# Editing a nanobody against UPF0122 protein IAD46_01350

The surface that this nanobody covers lies near the N-terminus of its target, the UPF0122 protein IAD46_01350 from the Terrabacteria group. It is built from helices and an adjoining loop, and mixes charged side chains with aliphatic and aromatic ones. Every structure and every rise or fall in affinity described here comes from computation, and none has been checked by experiment.

Target sequence, possibly one domain of the protein: MTIEKRAELIDCYDAYRSLLTPKQQIYFEAYYFDDWSITEIALNHAVSRNAVFDQIKRVSAILEEYEEKLAFIAKRKKIEELDIPQSIKEKILEIIKE

Starting nanobody: QVQLVESGGGLVQAGDSLRVSCAGSGFSSSFKAMGWFRQAPGKEREFVASIRLSGLTLYADSVRGRFTISRDNAESMMYLQMNSLKPEDTAVYYCAASSSSYSSSRKASNYAYWGQGTQVTVSS

Predicted starting complex, target first:
């Protein structure tokens, strides 16, 4: 995974994490934020390494599908590019975040 | 303004249990990660345990199985239950908080907010 794709995936997680189950959130954060290995996650949760790998792949795919359909990150970037005062951008972004 | 205040430290004997607390003002939801660090005399500050808003916990190998971290976001509290204490656990214990999701919770440099520390002393 490239640095750019990792950053995009993390942005999607921040935008859509509330749509994931608590377990999906924990697996993603352990792997991507705290740099746990697949083996460490598997041992901590008493499951196979394949089960952990499949869940991380599934969570990543779900996040990408949400952005394909909802485009919240892409729309946020377009709002940031507008030639308007930053205070107005912040108000728009707060409304969308609601 | 964010303030973190530790309490519950003290002098105990090896094998005893102790619970330290961290009270935070400012807010529950803005702290994406909270943690405990400790510093023994003449040593560098080291990671003990952390807890993310998601509930993900991490422990240093030296405390795994003996220490339990928890947080109460509604009351803006974090706790560290320390069981089976050893003289090697003697240190000043610091609570810390971060508003960032994207940084390792093991690294002290990723925490913007720190308490003043509480002394835990374990005699043999």
């Amino acid at each position: 995974m490239t640095i750019e794709k990792r950053a995009e995936l993390i942005d999607c997680y921040d935008a859509y994490r509330s749509l994931l189950t608590p377990k999906q959130q924990i697996y993603f954060e352990a792997y991507y934020f705290d740099d746990w290995s697949i083996t460490e996650i598997a041992l901590n949760h008493a499951v196979s390494r394949n089960a952990v790998f499949d869940q991380i792949k599934r969570v990543s795919a779900i996040l990408e599908e949400y952005e394909e359909k909802l485009a919240f990150i892409a729309k946020r970037k377009k709002i940031e590019e507008l030639d308007i005062p930053q205070s107005i951008k912040e108000k728009i972004l707060e409304i969308i975040k609601e | 303004q964010v303030q973190l205040v530790e309490s519950g430290g003290g002098l105990v004997q090896a094998g005893d249990s102790l619970r330290v607390s961290c009270a935070g003002s400012g807010f529950s939801s803005s702290f994406k990660a909270m943690g405990w660090f400790r510093q023994a005399p003449g040593k560098e500050r080291e990671f003990v345990a952390s807890i993310r808003l998601s509930g993900l916990t991490l422990y240093a190998d030296s405390v795994r199985g003996r220490f339990t971290i928890s947080r109460d976001n509604a009351e803006s509290m974090m706790y560290l239950q320390m069981n089976s204490l050893k003289p090697e656990d003697t240190a000043v214990y610091y609570c810390a908080a971060s508003s960032s999701s994207y940084s390792s919770s093991r690294k002290a440099s990723n925490y913007a907010y720190w308490g003043q520390g509480t002394q835990v002393t374990v005699s043999s």

Residues are numbered sequentially along each chain, not by an antibody scheme. Each step edits the reference, meaning the best design so far, and is compared with it. The first reference is the starting nanobody, which cannot be placed on the target with confidence.

## Step 1: S54N/S104L

With S54N in CDR2 and S104L in CDR3, predicted affinity is lower. One small hydroxyl side chain becomes an amide and the other a larger hydrocarbon. Neither design has a reliable pose, so contacts cannot explain the drop, and the pair is discarded.

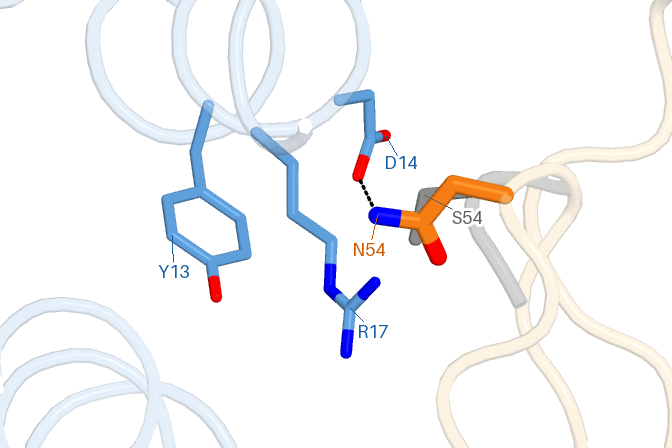
S54N near target Tyr13, Asp14 and Arg17, with the old binder laid onto the new pose; in close-ups the old side chain is gray, the new one orange and the target's residues blue. Each close-up shows one of several predicted models, with close polar atoms joined by dashes; the text goes by what most predictions agree on, which may be fewer bonds.

## Step 2: L56R/T57I

The CDR2 pair L56R/T57I scores below the reference. It replaces a hydrophobic side chain with a charged one and removes a hydroxyl next door. Placement on the target remains uncertain, leaving the cause open, and neither edit is kept.

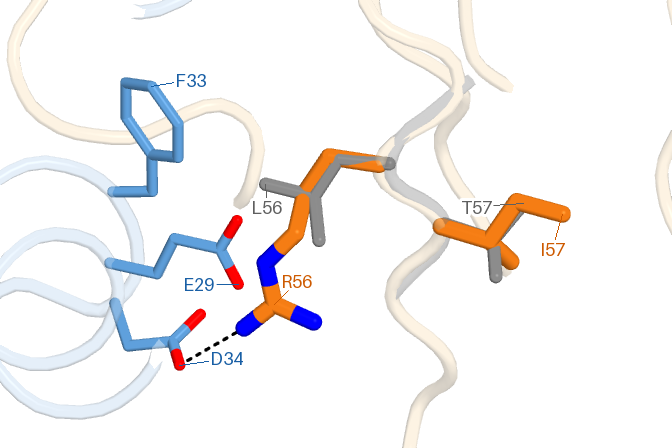
L56R/T57I with target Glu29, Phe33 and Asp34, the old binder superimposed on the new pose.

## Step 3: L58F/S105T

Combining L58F in CDR2 with S105T in CDR3 gives lower predicted affinity. Both edits add bulk while preserving the general character of the residue. There is no trustworthy interface in which to judge their fit, and the reference stays.

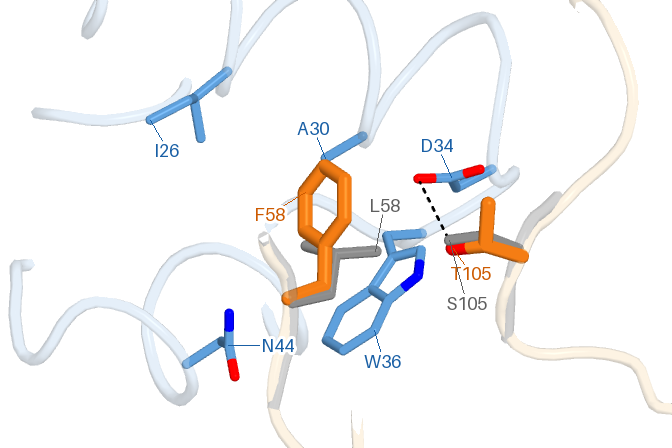
L58F/S105T with target Ile26, Ala30, Asp34, Trp36 and Asn44, the old binder overlaid on the new pose.

## Step 4: S54R/R106K

S54R/R106K scores below the starting design. CDR2 gains a positive charge, while CDR3 swaps one basic residue for another. Extra positive charge might seem suited to an acidic surface, but no dependable pose emerges, and the edits are dropped.

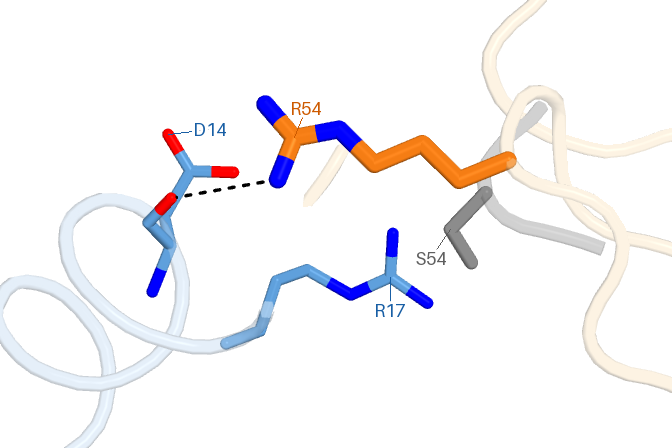
S54R with target Asp14 and Arg17, the old binder laid onto the new pose.

## Step 5: L58I/Y102F

Predicted affinity is about the same with L58I in CDR2 and Y102F in CDR3. Unlike the reference, this variant has contacts that can be read: binder Ile58 rests against target Asp34 and Trp36, and Phe102, lacking the tyrosine hydroxyl, just grazes target Phe33. These contacts bring no clear advantage, so the reference is unchanged.

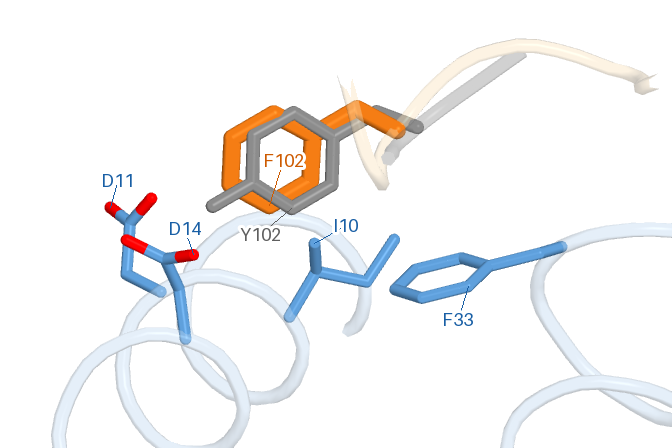
Y102F with target Ile10, Asp11, Asp14 and Phe33.

## Step 6: L58I/S103Y

Pairing L58I with S103Y in CDR3 scores level with the reference. This time the pose is unresolved, so Ile58 evidently does not secure the placement seen in step 5 regardless of the accompanying edit. The starting design remains the reference.

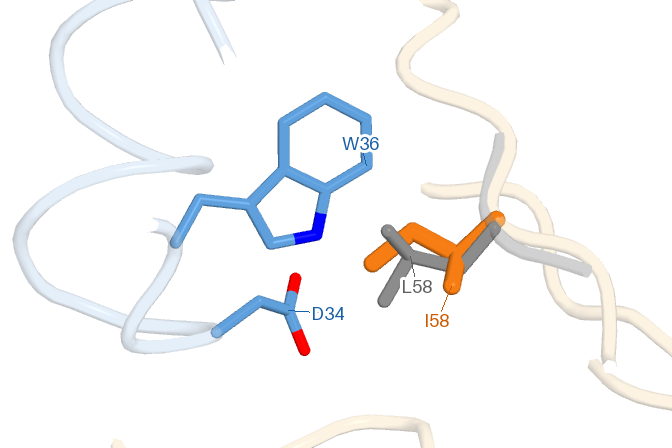
L58I with target Asp34 and Trp36.

## Step 7: R52Q

R52Q alone, in CDR2, lowers predicted affinity. Glutamine can still form hydrogen bonds but is shorter than arginine and uncharged. The loss suggests that the charge or reach of binder Arg52 is useful, although no reliable pose shows how. The arginine stays.

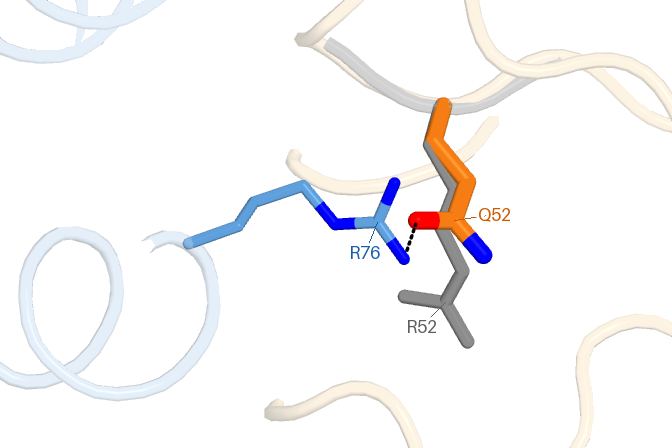
R52Q with target Arg76, the old binder superimposed on the new pose.

## Step 8: R52H/S105K

The variant with R52H in CDR2 and S105K in CDR3 scores below the reference and is set aside. In effect it moves a positive charge from one loop to the other. The result agrees with a preference for Arg52, but Lys105 could also be responsible, and the position on the target is still undetermined.

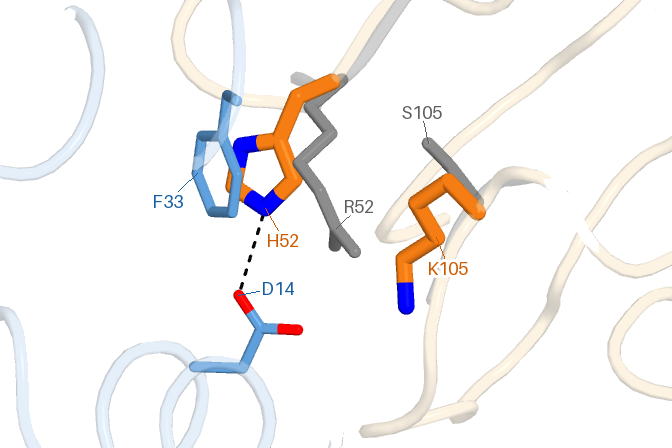
R52H/S105K with target Asp14 and Phe33, the old binder overlaid on the new pose.

## Step 9: S103G/S104N

With the adjacent CDR3 edits S103G/S104N, predicted affinity is far higher, and this design becomes the reference. A defined interface replaces the uncertain one. The backbone of binder Asn104 hydrogen-bonds to the backbone of target Phe33. Asn104 also lies against target Asp34, bonds to its backbone, and forms a hydrogen bond with Asp35.

Binder Gly103 only brushes Phe33 and Asp34. Glycine allows backbone angles that are difficult for serine, so it may help the loop present the asparagine where the target's helix ends. Because the edits arrive together, the gain belongs to the pair.

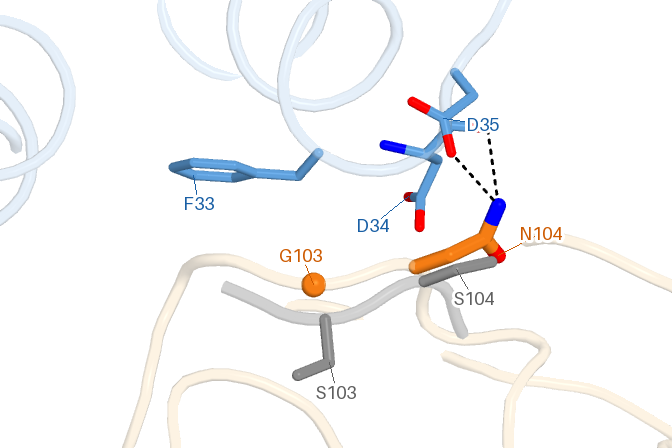
S103G/S104N with target Phe33, Asp34 and Asp35.

## Step 10: K32G/S101R

K32G in CDR1 with S101R in CDR3 scores below the new reference and is not adopted. Binder Lys32 lies along target Arg17, a contact that glycine loses. Binder Ser101 hydrogen-bonds to target Asp14 and sits against Phe33. Arg101 forms a salt bridge with Asp14 instead, but leaves Phe33 and presses against Arg17, bringing like charges together. Repulsion and lost packing plausibly outweigh the salt bridge.

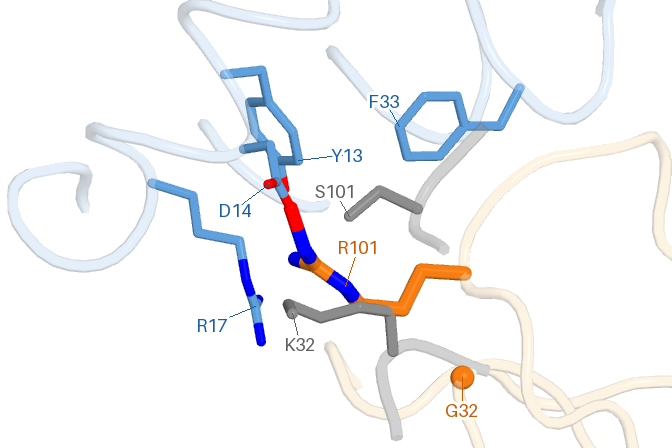
K32G/S101R with target Tyr13, Asp14, Arg17 and Phe33.

## Step 11: L53T/L56H

Predicted affinity is far lower for the CDR2 pair L53T/L56H, which is discarded. In the reference, binder Leu53 leans on target Arg17, and Leu56 fits against Ile26, Glu29 and Ala30. With both leucines replaced by more polar residues, the pose is no longer reliable. Loss of hydrophobic packing is a likely cause, though the share of each edit is unknown.

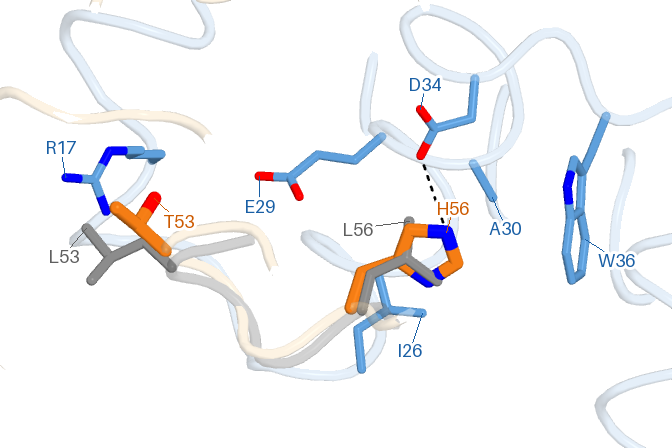
L53T/L56H with target Arg17, Ile26, Glu29, Ala30, Asp34 and Trp36.

## Step 12: Y102R

The single CDR3 edit Y102R scores above the reference and is carried forward. Binder Tyr102 sits against target Ile10 and Phe33. Arg102 keeps those contacts and adds salt bridges to Asp11 and Asp14.

Arginine seems to suit this spot because its hydrocarbon stem can cover the nonpolar residues while its charged tip reaches the aspartates. Arg101 in step 10 also reaches Asp14, but it crowds target Arg17, a conflict not seen for Arg102.

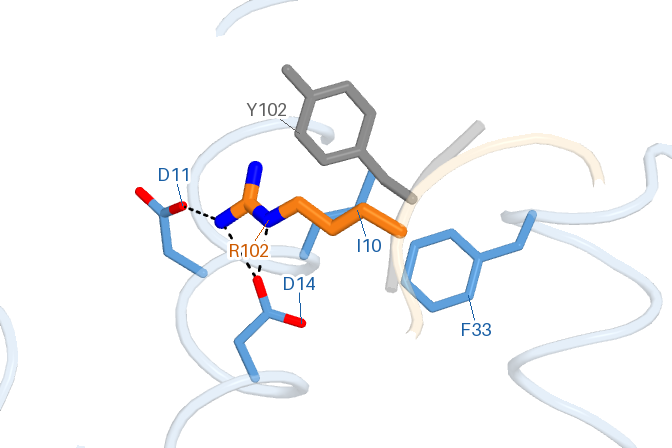
Y102R with target Ile10, Asp11, Asp14 and Phe33.

## Step 13: A33L/K107Y

A33L in CDR1 together with K107Y in CDR3 gives higher predicted affinity, and both join the reference. Neither position makes a lasting contact with the target before or after, and binder Leu58 even loses its contact with target Asp34. The contacts therefore do not explain the gain. The new side chains might support the binder's own loops, but that is conjecture.

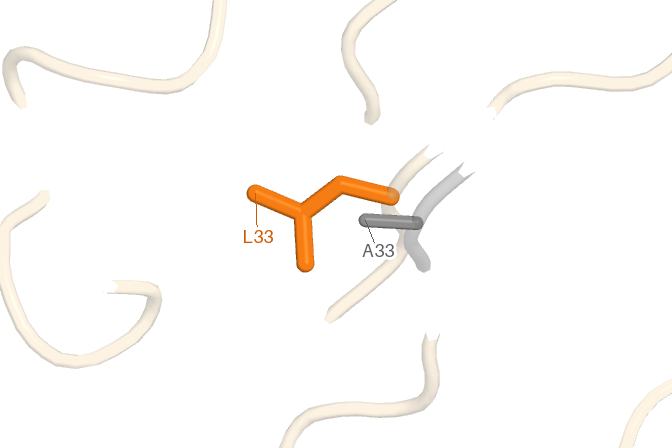
A33L, with no target residue near enough to be drawn.

## Step 14: L53T/S105I

L53T in CDR2 with S105I in CDR3 scores far below the reference, which is retained. Binder Leu53 now makes only slight contact with target Arg17, whereas Ser105 hydrogen-bonds to Asp34 through both backbone and side chain. After the edits, the binder can no longer be placed with confidence.

Isoleucine has no hydroxyl to offer the aspartate, which could account for the fall. However, L53T is also present in step 11, another large loss, so Leu53 may matter more than its light contact suggests.

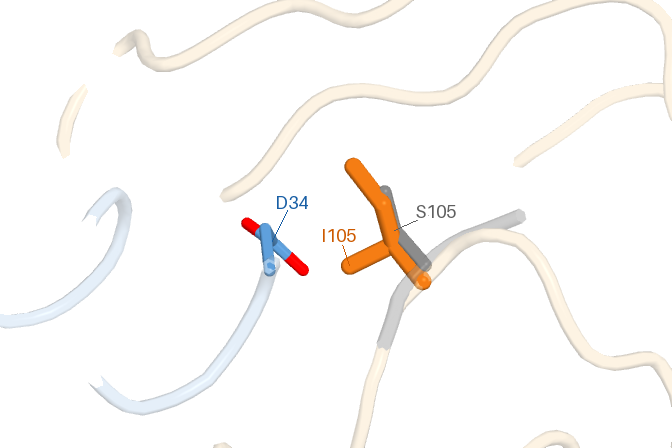
S105I with target Asp34.

## Step 15: G103S/N104S

Predicted affinity is far lower with G103S/N104S, which returns both CDR3 positions to serine. Binder Ser103 only skims target Phe33, and Ser104 skims Phe33 and Asp34 without any of the asparagine's hydrogen bonds. Contacts also disappear elsewhere: binder Lys32 leaves target Arg17, Ser54 no longer nestles against Gln25, and Arg102 leaves Phe33.

These wider losses suggest that Gly103 and Asn104 together hold the whole interface in register, even with the later edits present. Both stay in the reference.

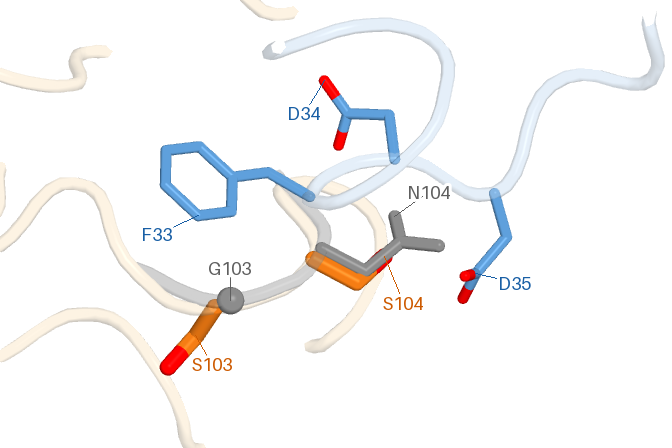
G103S/N104S with target Phe33, Asp34 and Asp35.

## Step 16: S54R

Made alone in CDR2, S54R scores below the reference and is not kept. Binder Ser54 sits against target Gln25 and hydrogen-bonds to Glu29. Arg54 spreads over Pro22, Gln25 and Ile26 and bonds to Gln25, but gives up the bond to Glu29.

Meanwhile, binder Arg102 loses target Ile10, and Asn104 loses its packing with Asp34 and its backbone bond to Phe33. The long side chain appears to shift the binder, gaining local contact at the expense of CDR3.

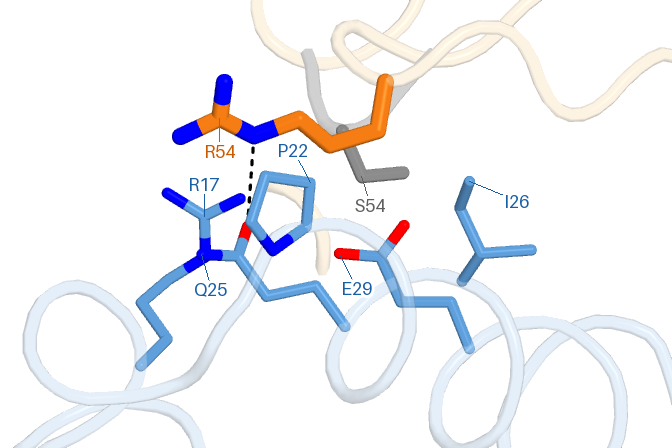
S54R with target Arg17, Pro22, Gln25, Ile26 and Glu29.

## Step 17: L58S

L58S in CDR2 leaves predicted affinity essentially unchanged. Binder Leu58 rests on target Trp36, while the smaller serine only grazes Asp34 and Trp36. Binder Arg106 also loses its hydrogen bond to the Asp34 backbone. Neither lost contact seems essential, and the level results with Ile58 likewise point to a tolerant position. The reference keeps its leucine.

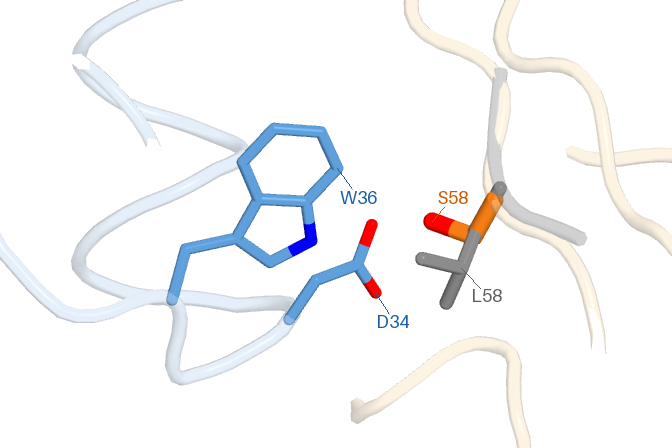
L58S with target Asp34 and Trp36.

## The resulting design

The best design is the reference from step 13, carrying A33L/Y102R/S103G/S104N/K107Y. Its predicted affinity is far higher than that of the start, and its interface is modelled with confidence.

Final nanobody: QVQLVESGGGLVQAGDSLRVSCAGSGFSSSFKLMGWFRQAPGKEREFVASIRLSGLTLYADSVRGRFTISRDNAESMMYLQMNSLKPEDTAVYYCAASSSSRGNSRYASNYAYWGQGTQVTVSS

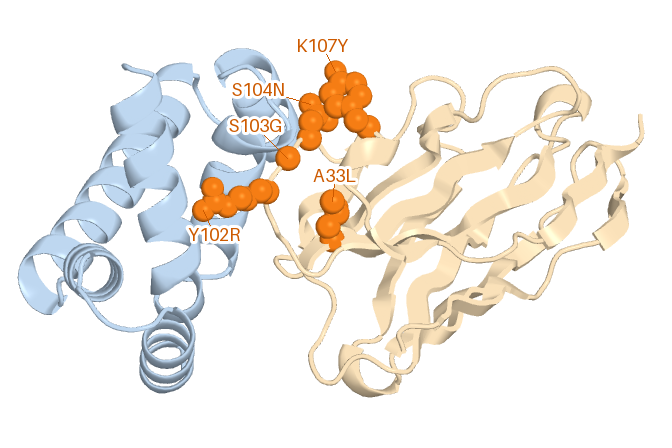
The whole final complex, with the target pale blue, the binder pale orange and the side chains that differ from the start as orange spheres.

## What this target wants from a binder

The predictions favor a CDR3 that hydrogen-bonds to target Phe33, Asp34 and Asp35. The best-supported feature is binder Gly103 with Asn104, a flexible residue beside a short amide. Ser105 adds a small hydroxyl donor for Asp34, and Arg106 reaches that residue's backbone. At binder position 102, arginine is favored over tyrosine, apparently because it serves both the nonpolar Ile10 and Phe33 and the acidic Asp11 and Asp14.

In CDR2, the predictions favor keeping Arg52, which in the final model lies against target Glu29 and Phe33 and forms a salt bridge with Asp34. Position 54 does best with a small polar serine, bonded to Glu29. Leu56 covers target Ile26, Glu29, Ala30 and Trp36, and both it and Leu53 look worth keeping hydrophobic, although neither is tested alone. Position 58 is more forgiving. Leu33 and Tyr107 are favored as a pair, for reasons the contacts leave open.

The predictions argue against extra bulk at binder position 54, serines at both 103 and 104, and, less certainly, a positive charge at 101, beside target Arg17. On this acidic surface, an added positive charge is predicted to help where it reaches carboxylates while preserving the packing and hydrogen bonds already in place.